# Refining a helical minibinder against an MmcQ/YjbR family protein

The starting design was a 65-residue minibinder that laid two helices across the strands and loops of its target, an MmcQ/YjbR family DNA-binding protein from Bacteroidota. All structures and outcomes described here were predicted by computation, and none was measured.

Target: MNTEEFRDLCLSLPFVTEDTPFDETTVVYRLRDKIFACIPTDQPMMVVLKCDESLALDLRERYPSVEGAWHWNKKYWNQIFLDGSVPDELLGNLIRHAYNEVRSKLPKKQRLEIREQLPTVTEETFQ

Starting design: NIEELERQLSEAQAYYVRRKARFAELQKQNPNLAPEVVAARLKSMQKVADEIEQLKRELAEARAQ

Computed backbone of the complex, before any changes:
């Protein structure tokens, strides 16, 4: 998966917007006003995703391509190099996971307006 | 302020060391990495190195005041 495919997957999710809140090179993807993903366009083959704390640690242990995101809260944010070592199916699940981490914190009325099912990353996808 | 700049510099330096170690691990596991993968990793590390140099300049300016 390349950064264009990553972007397309983010934008395929309901109510997602794209903007550059910090500078021209930091492209973020939001559900409502909450960021769940980022493409730093001045760093080739790298993306940033929000992640549950325990899952983030597991991914970092399994994949040298996954680390705590620099300049983000490393507790909840991974950076991922798109070097082929993280499978495309897992990347797609991690995008949906990031989206649902943000969705789960929205007020109930807003959560009900969003019809996207919570995708979960299963234990088998980490083995 | 000086204390915040010192903290940021220490964090950037530690991050650079970790980035380098993770890249070395990837290279050990994949001795024939594609050139574009190698270039992407080097560019990411160079960006951190540039930020370290910028923080050093800002710290020197703050200490001179």
């Amino acid at each position: 998966m390349n950064t264009e495919e990553f972007r397309d997957l983010c934008l395929s999710l309901p109510f997602v917007t794209e903007d550059t809140p910090f500078d021209e090179t930091t492209v973020v993807y939001r559900l409502r006003d909450k960021i769940f993903a980022c493409i730093p366009t001045d760093q080739p083959m790298m993306v940033v995703l929000k992640c549950d704390e325990s899952l983030a640690l597991d991914l970092r242990e399994r994949y040298p391509s996954v680390e705590g995101a620099w300049h983000w809260n490393k507790k909840y944010w991974n950076q991922i190099f798109l070097d082929g070592s993280v499978p495309d199916e897992l990347l797609g699940n991690l995008i949906r996971h990031a989206y649902n981490e943000v969705r789960s914190k929205l007020p109930k009325k807003q959560r009900l307006e969003i019809r996207e099912q919570l995708p979960t990353v299963t234990e088998e996808t980490f083995q | 302020n000086i204390e915040e700049l010192e903290r940021q510099l220490s964090e950037a330096q530690a991050y650079y060391v970790r980035r380098k170690a993770r890249f070395a691990e990837l290279q050990k596991q994949n001795p024939n990495l594609a050139p574009e993968v190698v270039a992407a990793r080097l560019k990411s590390m160079q960006k951190v190195a540039d930020e370290i140099e910028q923080l050093k300049r800002e710290l020197a300016e703050a200490r001179a005041q």

On the binder's first helix, Y15 lay against target W70, R19 paired with target E67, and R22 reached the backbone around target P64. On the second, A40 and K43 rested on target P44, R41 and S44 covered target F81, and K47 and E51 met target D42 and H71, respectively. Each round was made from the best design so far, called the working design, and compared with it.

## Round 1: Y15F + R22F

Binder Y15 touched target W70 and hydrogen-bonded to target Q79, while R22 bonded to the target backbone at R60, Y63 and V66. Changing both to phenylalanine was predicted to be severely damaging. No reliable pose emerged, possibly because phenylalanine could supply none of those hydrogen bonds.

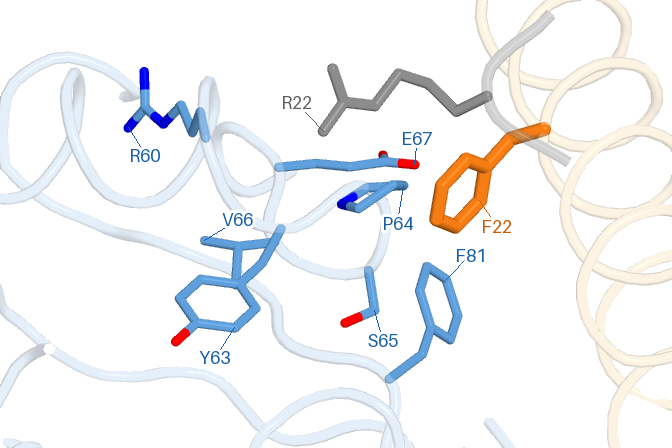
R22F near target R60, Y63, P64 and V66, with the old side chain gray, the new one orange and target residues blue. Dashes in these pictures mark polar contacts in a single prediction; a bond that most other predictions lack is treated as absent in the text.

## Round 2: R19A + R41H

Both binder arginines leaned on target F81, with R19 forming a salt bridge to target E67 and R41 to target D83. The modelled interface deteriorated sharply, leaving the binder's placement uncertain. Shorter, largely neutral side chains probably suited this acidic patch poorly.

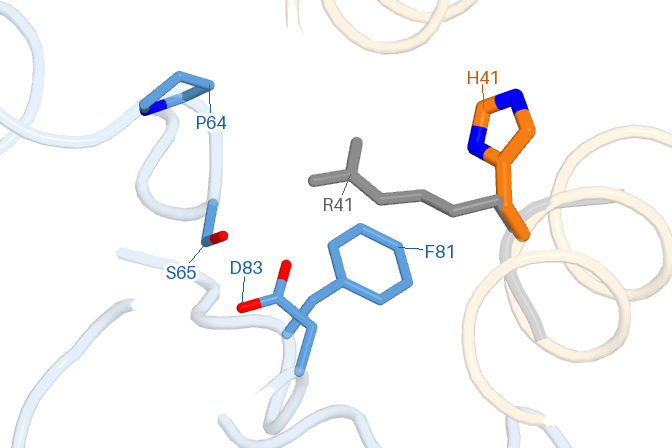
R41H near target F81 and D83, with the variant laid onto the earlier design's pose.

## Round 3: V17E + K43H

Binder V17 had no lasting contact with the target, and K43 rested on target P44. The pair was predicted to be advantageous and entered the working design. H43 kept that packing and added a hydrogen bond to the backbone of target D42, while binder E17 stayed out of contact. The new bond was a plausible cause, although neither substitution was tried alone.

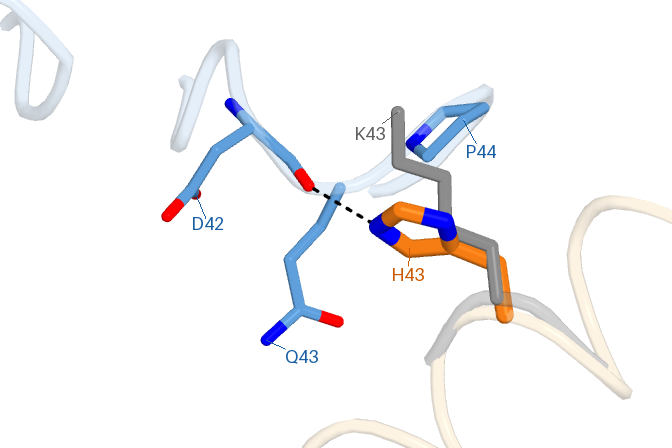
K43H beside target D42, Q43 and P44.

## Round 4: Y15W + K47N

Binder Y15 engaged target W70 and Q79, and K47 formed a salt bridge with target D42. The modelled interface deteriorated, so the pair was dropped. W15 spread over target G68, A69, W70 and K74 but lost the bond to Q79, and N47 bonded to the backbone of target D42. Broader packing may not have repaid the lost polar interactions.

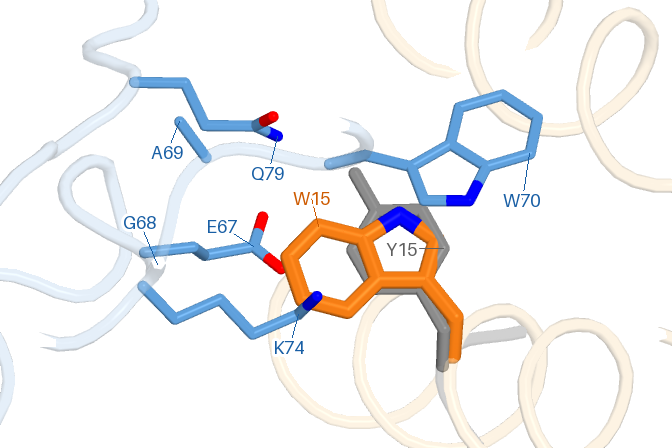
Y15W among target G68, A69, W70, K74 and Q79.

## Round 5: V37L + A40L

Binder V37 touched target M45 and D83, and A40 sat against target P44 and M45. Leucine at both sites was predicted to be highly damaging. The complex could not be modelled with confidence, which suggested too little room for extra bulk where the helix met these loops.

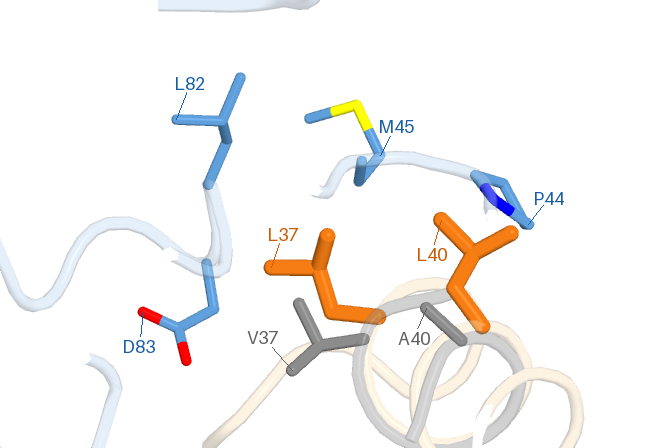
V37L + A40L near target P44, M45 and D83.

## Round 6: E25D + L26E

Binder E25 lay against target P64, and L26 against target D83. With these substitutions the modelled interface deteriorated greatly, and no dependable pose remained. E26 may have brought a negative charge too close to target D83, while the shorter D25 may have lost its packing.

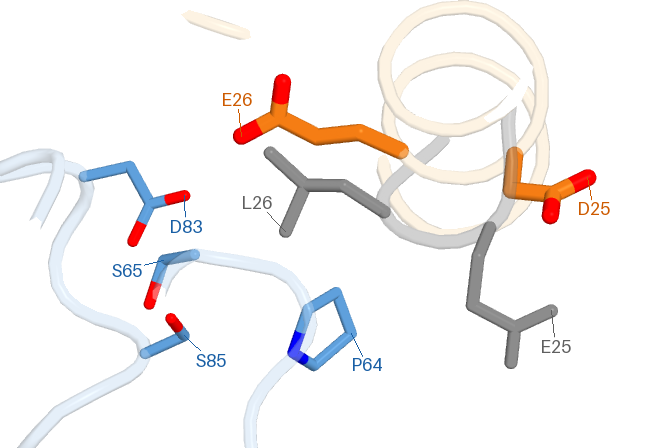
E25D + L26E near target P64, S65 and D83.

## Round 7: F23L + A34P + S44Y

Binder F23 and the loop residue A34 made no steady target contact, whereas S44 bonded to target Q43 and touched target F81. The modelled interface improved, and all three substitutions were carried forward.

Y44 packed against target Q43, M46 and F81, hydrogen-bonded to target Q79, and used its backbone to bond to target Q43. The backbone of binder A40 also gained a bond to that glutamine, although binder R22 lost its bonds to target R60 and Y63. Tyrosine probably filled space that serine had left open. Binder L23 and P34 stayed off the target but could have contributed through the fold.

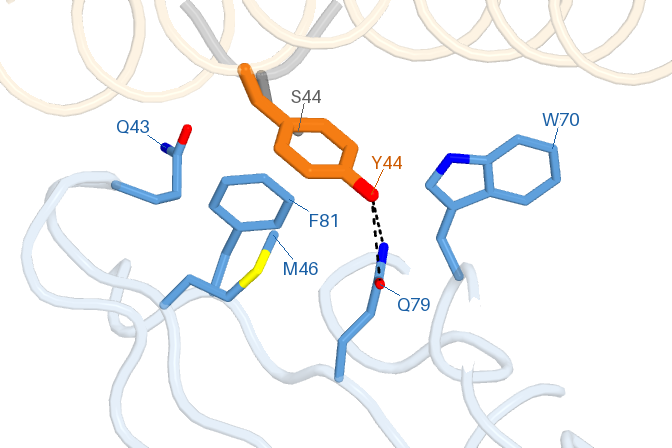
S44Y among target Q43, M46, Q79 and F81.

## Round 8: Y15H + R19Q

Binder Y15 still contacted target W70 and Q79, and R19 was paired with target E67. This combination was predicted to be advantageous and joined the working design. H15 retained only the packing on target W70, and Q19 replaced the salt bridge with a hydrogen bond. These contacts did not readily explain the gain.

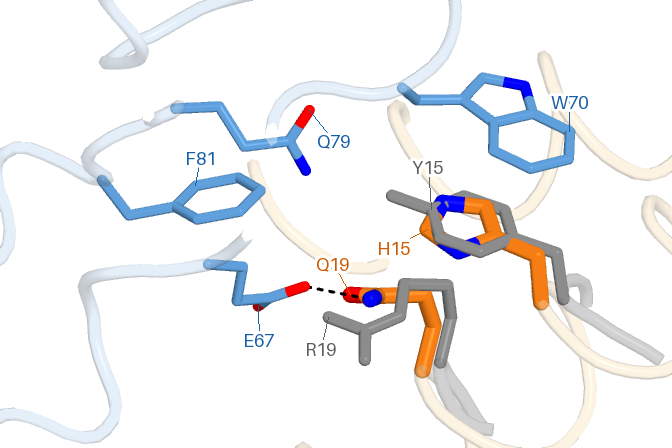
Y15H + R19Q near target E67, W70 and Q79.

## Round 9: H15M + R41N

Binder H15 rested on target W70, while R41 now paired with target E67 and covered target F81. The modelled interface deteriorated steeply. M15 still touched the tryptophan, but N41 met target P44 instead, and binder R22 picked up target F81 and D83. Binder Y44 also lost its backbone bond to target Q43. Removing the arginine's reach and charge seemed the likelier cause.

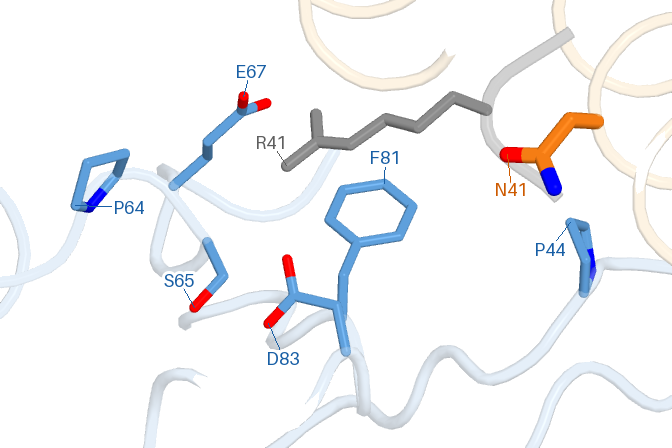
R41N with target P44, E67, F81 and D83.

## Round 10: A40Y + H43K + Y44S

Binder A40 and H43 lined the target loop from D42 to M45, and Y44 contacted target Q43, M46, Q79 and F81. The set was predicted to be very damaging and gave no trustworthy pose. It undid two adopted substitutions and put a large ring at a probably tight site, so the causes could not be separated.

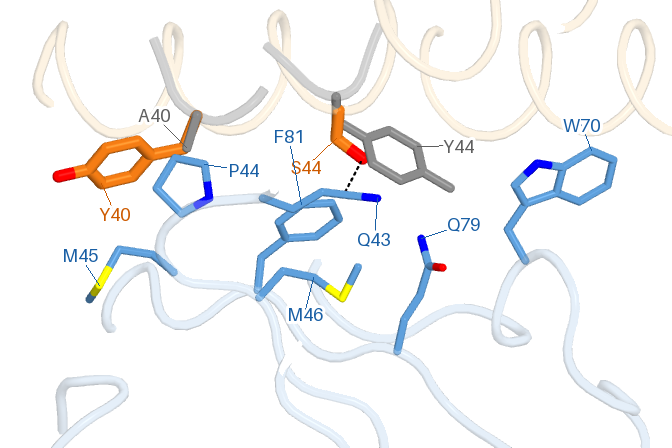
A40Y + Y44S near target Q43, P44, M45 and F81.

## Round 11: R41V + Y44R

Binder R41 engaged target E67 and F81, and Y44, a helical turn away, lay among target Q43, M46 and F81. A large deterioration of the modelled interface followed, with no clear placement for the binder. An arginine at position 44 apparently could not stand in for both original side chains.

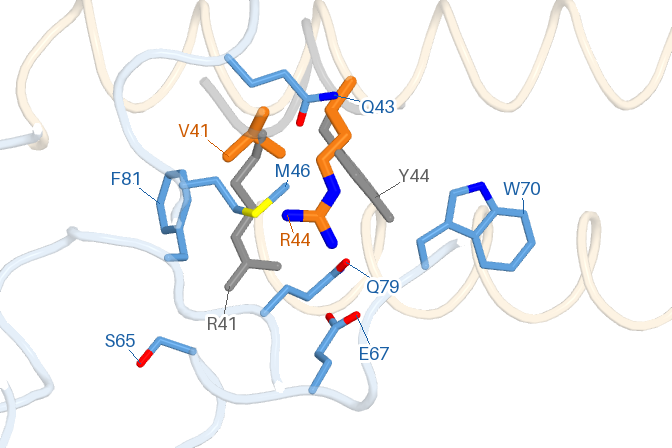
R41V + Y44R near target M46, E67, Q79 and F81.

## Round 12: H15N + R22I + R41V

Binder H15 touched target W70, R22 bonded to the backbone of target P64, and R41 paired with target E67. Replacing all three was predicted to be strongly damaging. The pose became uncertain, perhaps because a ring and two positive charges were removed from opposite an aromatic, acidic surface.

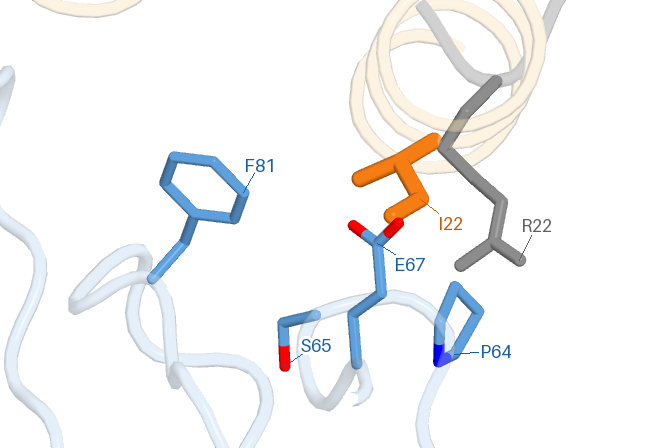
R22I beside target P64, S65 and E67.

## Round 13: Y44T + K47Y

Binder Y44 spanned target Q43, M46, Q79 and F81, and K47 paired with target D42. The modelled interface deteriorated badly. T44 reached only target F81, and Y47 lay on target Q43 without a salt bridge. Binder R22 and R41 gained polar contacts, while binder Q19 and A40 lost theirs. A tyrosine further along the helix seemed unable to replace the lost packing and charge.

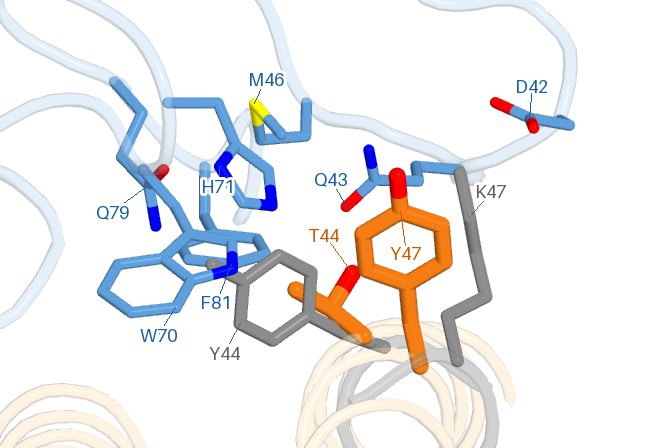
Y44T + K47Y near target D42, Q43, M46 and F81.

## Round 14: A12E + R41L

Binder A12 only grazed target W70, whereas R41 contacted target E67 and F81. These substitutions were predicted to be severely damaging. E12 merely brushed target W70 and H71, L41 sat on target P44, and binder E51 lost its hydrogen bonds to target W70 and H71. Either substitution might have shifted the binder's seating.

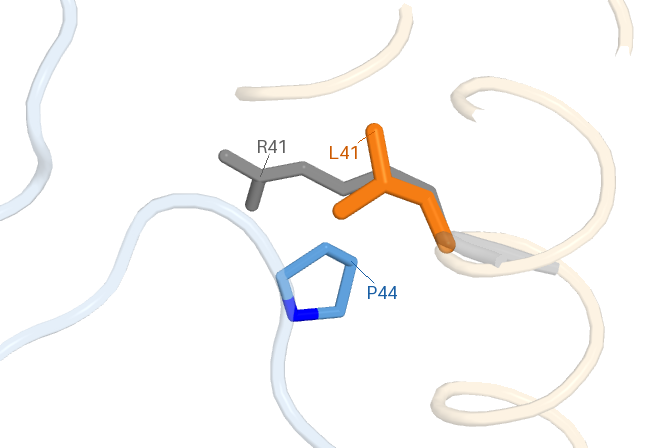
R41L near target P44, with the old binder laid onto the new pose.

## Round 15: H15Y + E51Q

Binder H15 touched target W70, and E51 both packed against and hydrogen-bonded to target W70 and H71. Here the modelled interface deteriorated greatly. Y15 regained its bond to target Q79, but Q51 lost the bond to target W70 and the packing on target H71. Glutamate may have suited these rings because both its oxygens can accept hydrogen bonds, although the return to tyrosine could also have mattered.

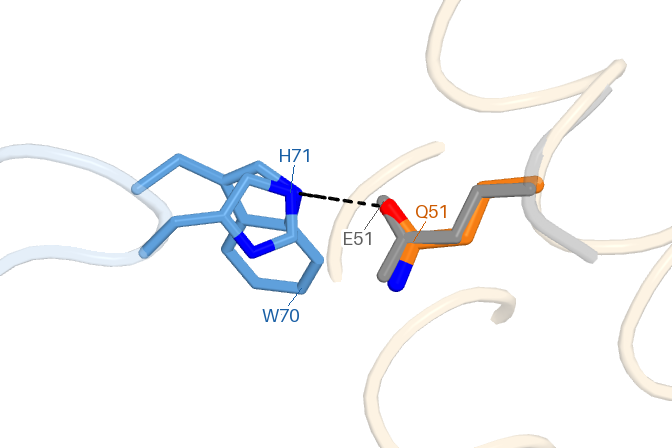
E51Q beside target W70 and H71.

## Round 16: R41I + Y44T

Binder R41 and Y44 shared target F81 and made polar contacts with target E67 and Q79, respectively. The change was predicted to be highly damaging, and no convincing pose was found. Short, branched side chains probably lacked the reach to cover this surface.

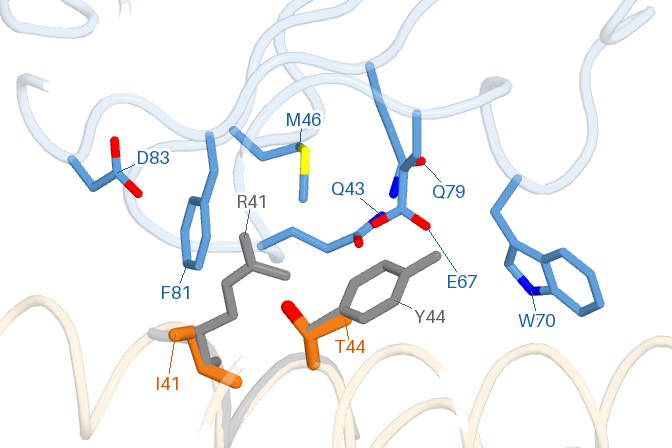
R41I + Y44T near target M46, E67, Q79 and F81.

## Round 17: Q19V + R41W

Binder Q19 and R41 both engaged target E67, by a hydrogen bond and a salt bridge. The modelled interface deteriorated sharply, and the binder could not be placed reliably. Hydrophobic replacements may have left that glutamate without a polar partner.

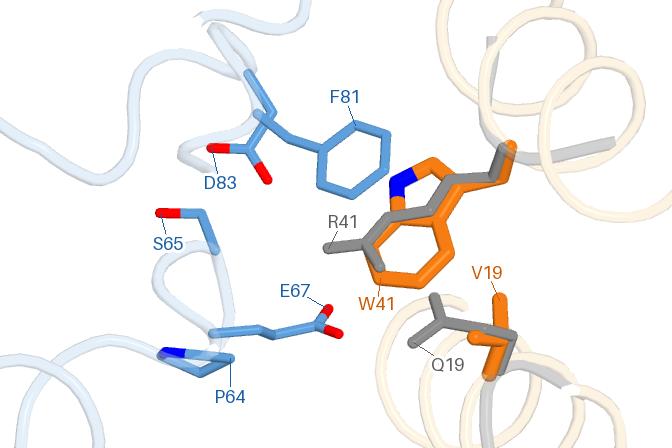
Q19V + R41W near target E67, F81 and D83, with the variant laid onto the earlier design's pose.

## Round 18: R22K + V48I

Binder R22 touched target P64 and bonded to its backbone, while V48 no longer made a steady contact. The pair was predicted to be advantageous and was kept. K22 preserved the backbone bond and added a salt bridge to target E67, and binder K47 gained packing on target Q43. The new charge pairing may have helped, though binder I48, still out of contact, could have acted indirectly.

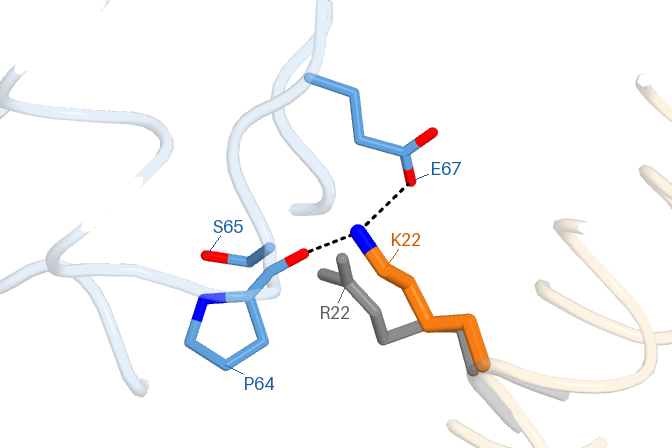
R22K beside target P64, S65 and E67.

## What the target wants from a binder

The best design came from round 18 and was predicted to be far better than the start. It carried Y15H + V17E + R19Q + R22K + F23L + A34P + K43H + S44Y + V48I.

Final design: NIEELERQLSEAQAHYERQKAKLAELQKQNPNLPPEVVAARLHYMQKIADEIEQLKRELAEARAQ

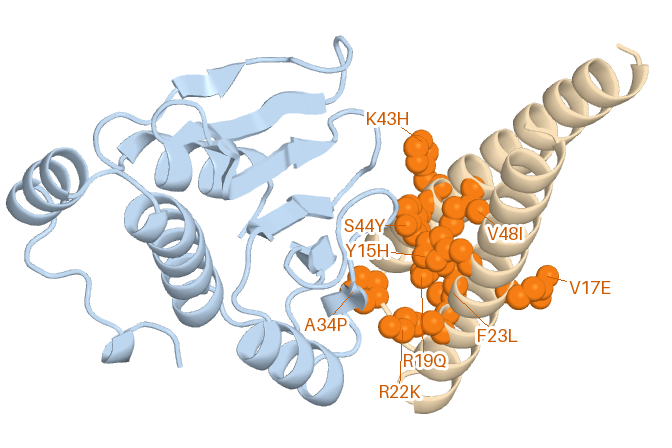
The final complex, with the target pale blue, the binder pale orange and side chains that differ from the start as orange spheres.

On the binder's second helix, the predictions favored arginine at 41 and tyrosine at 44 over target F81, with the tyrosine also reaching target Q43, M46 and Q79. Around them, they favored compact residues at 37 and 40, histidine at 43 against target P44, lysine at 47 for target D42, and glutamate at 51 for target W70 and H71. On the first helix, they favored histidine at 15 against target W70, glutamine at 19 for target E67, and a flexible positive side chain at 22 for the backbone of target P64.

The predictions disfavored added bulk at binder positions 37 and 40, an acid at 26 near target D83, hydrophobic residues at 19 or 22, and giving up Y44 or the charges at 47 and 51. Every variant lacking R41 fared much worse. Because substitutions always came in groups, these preferences were inferences from combinations, best supported where the same pattern recurred.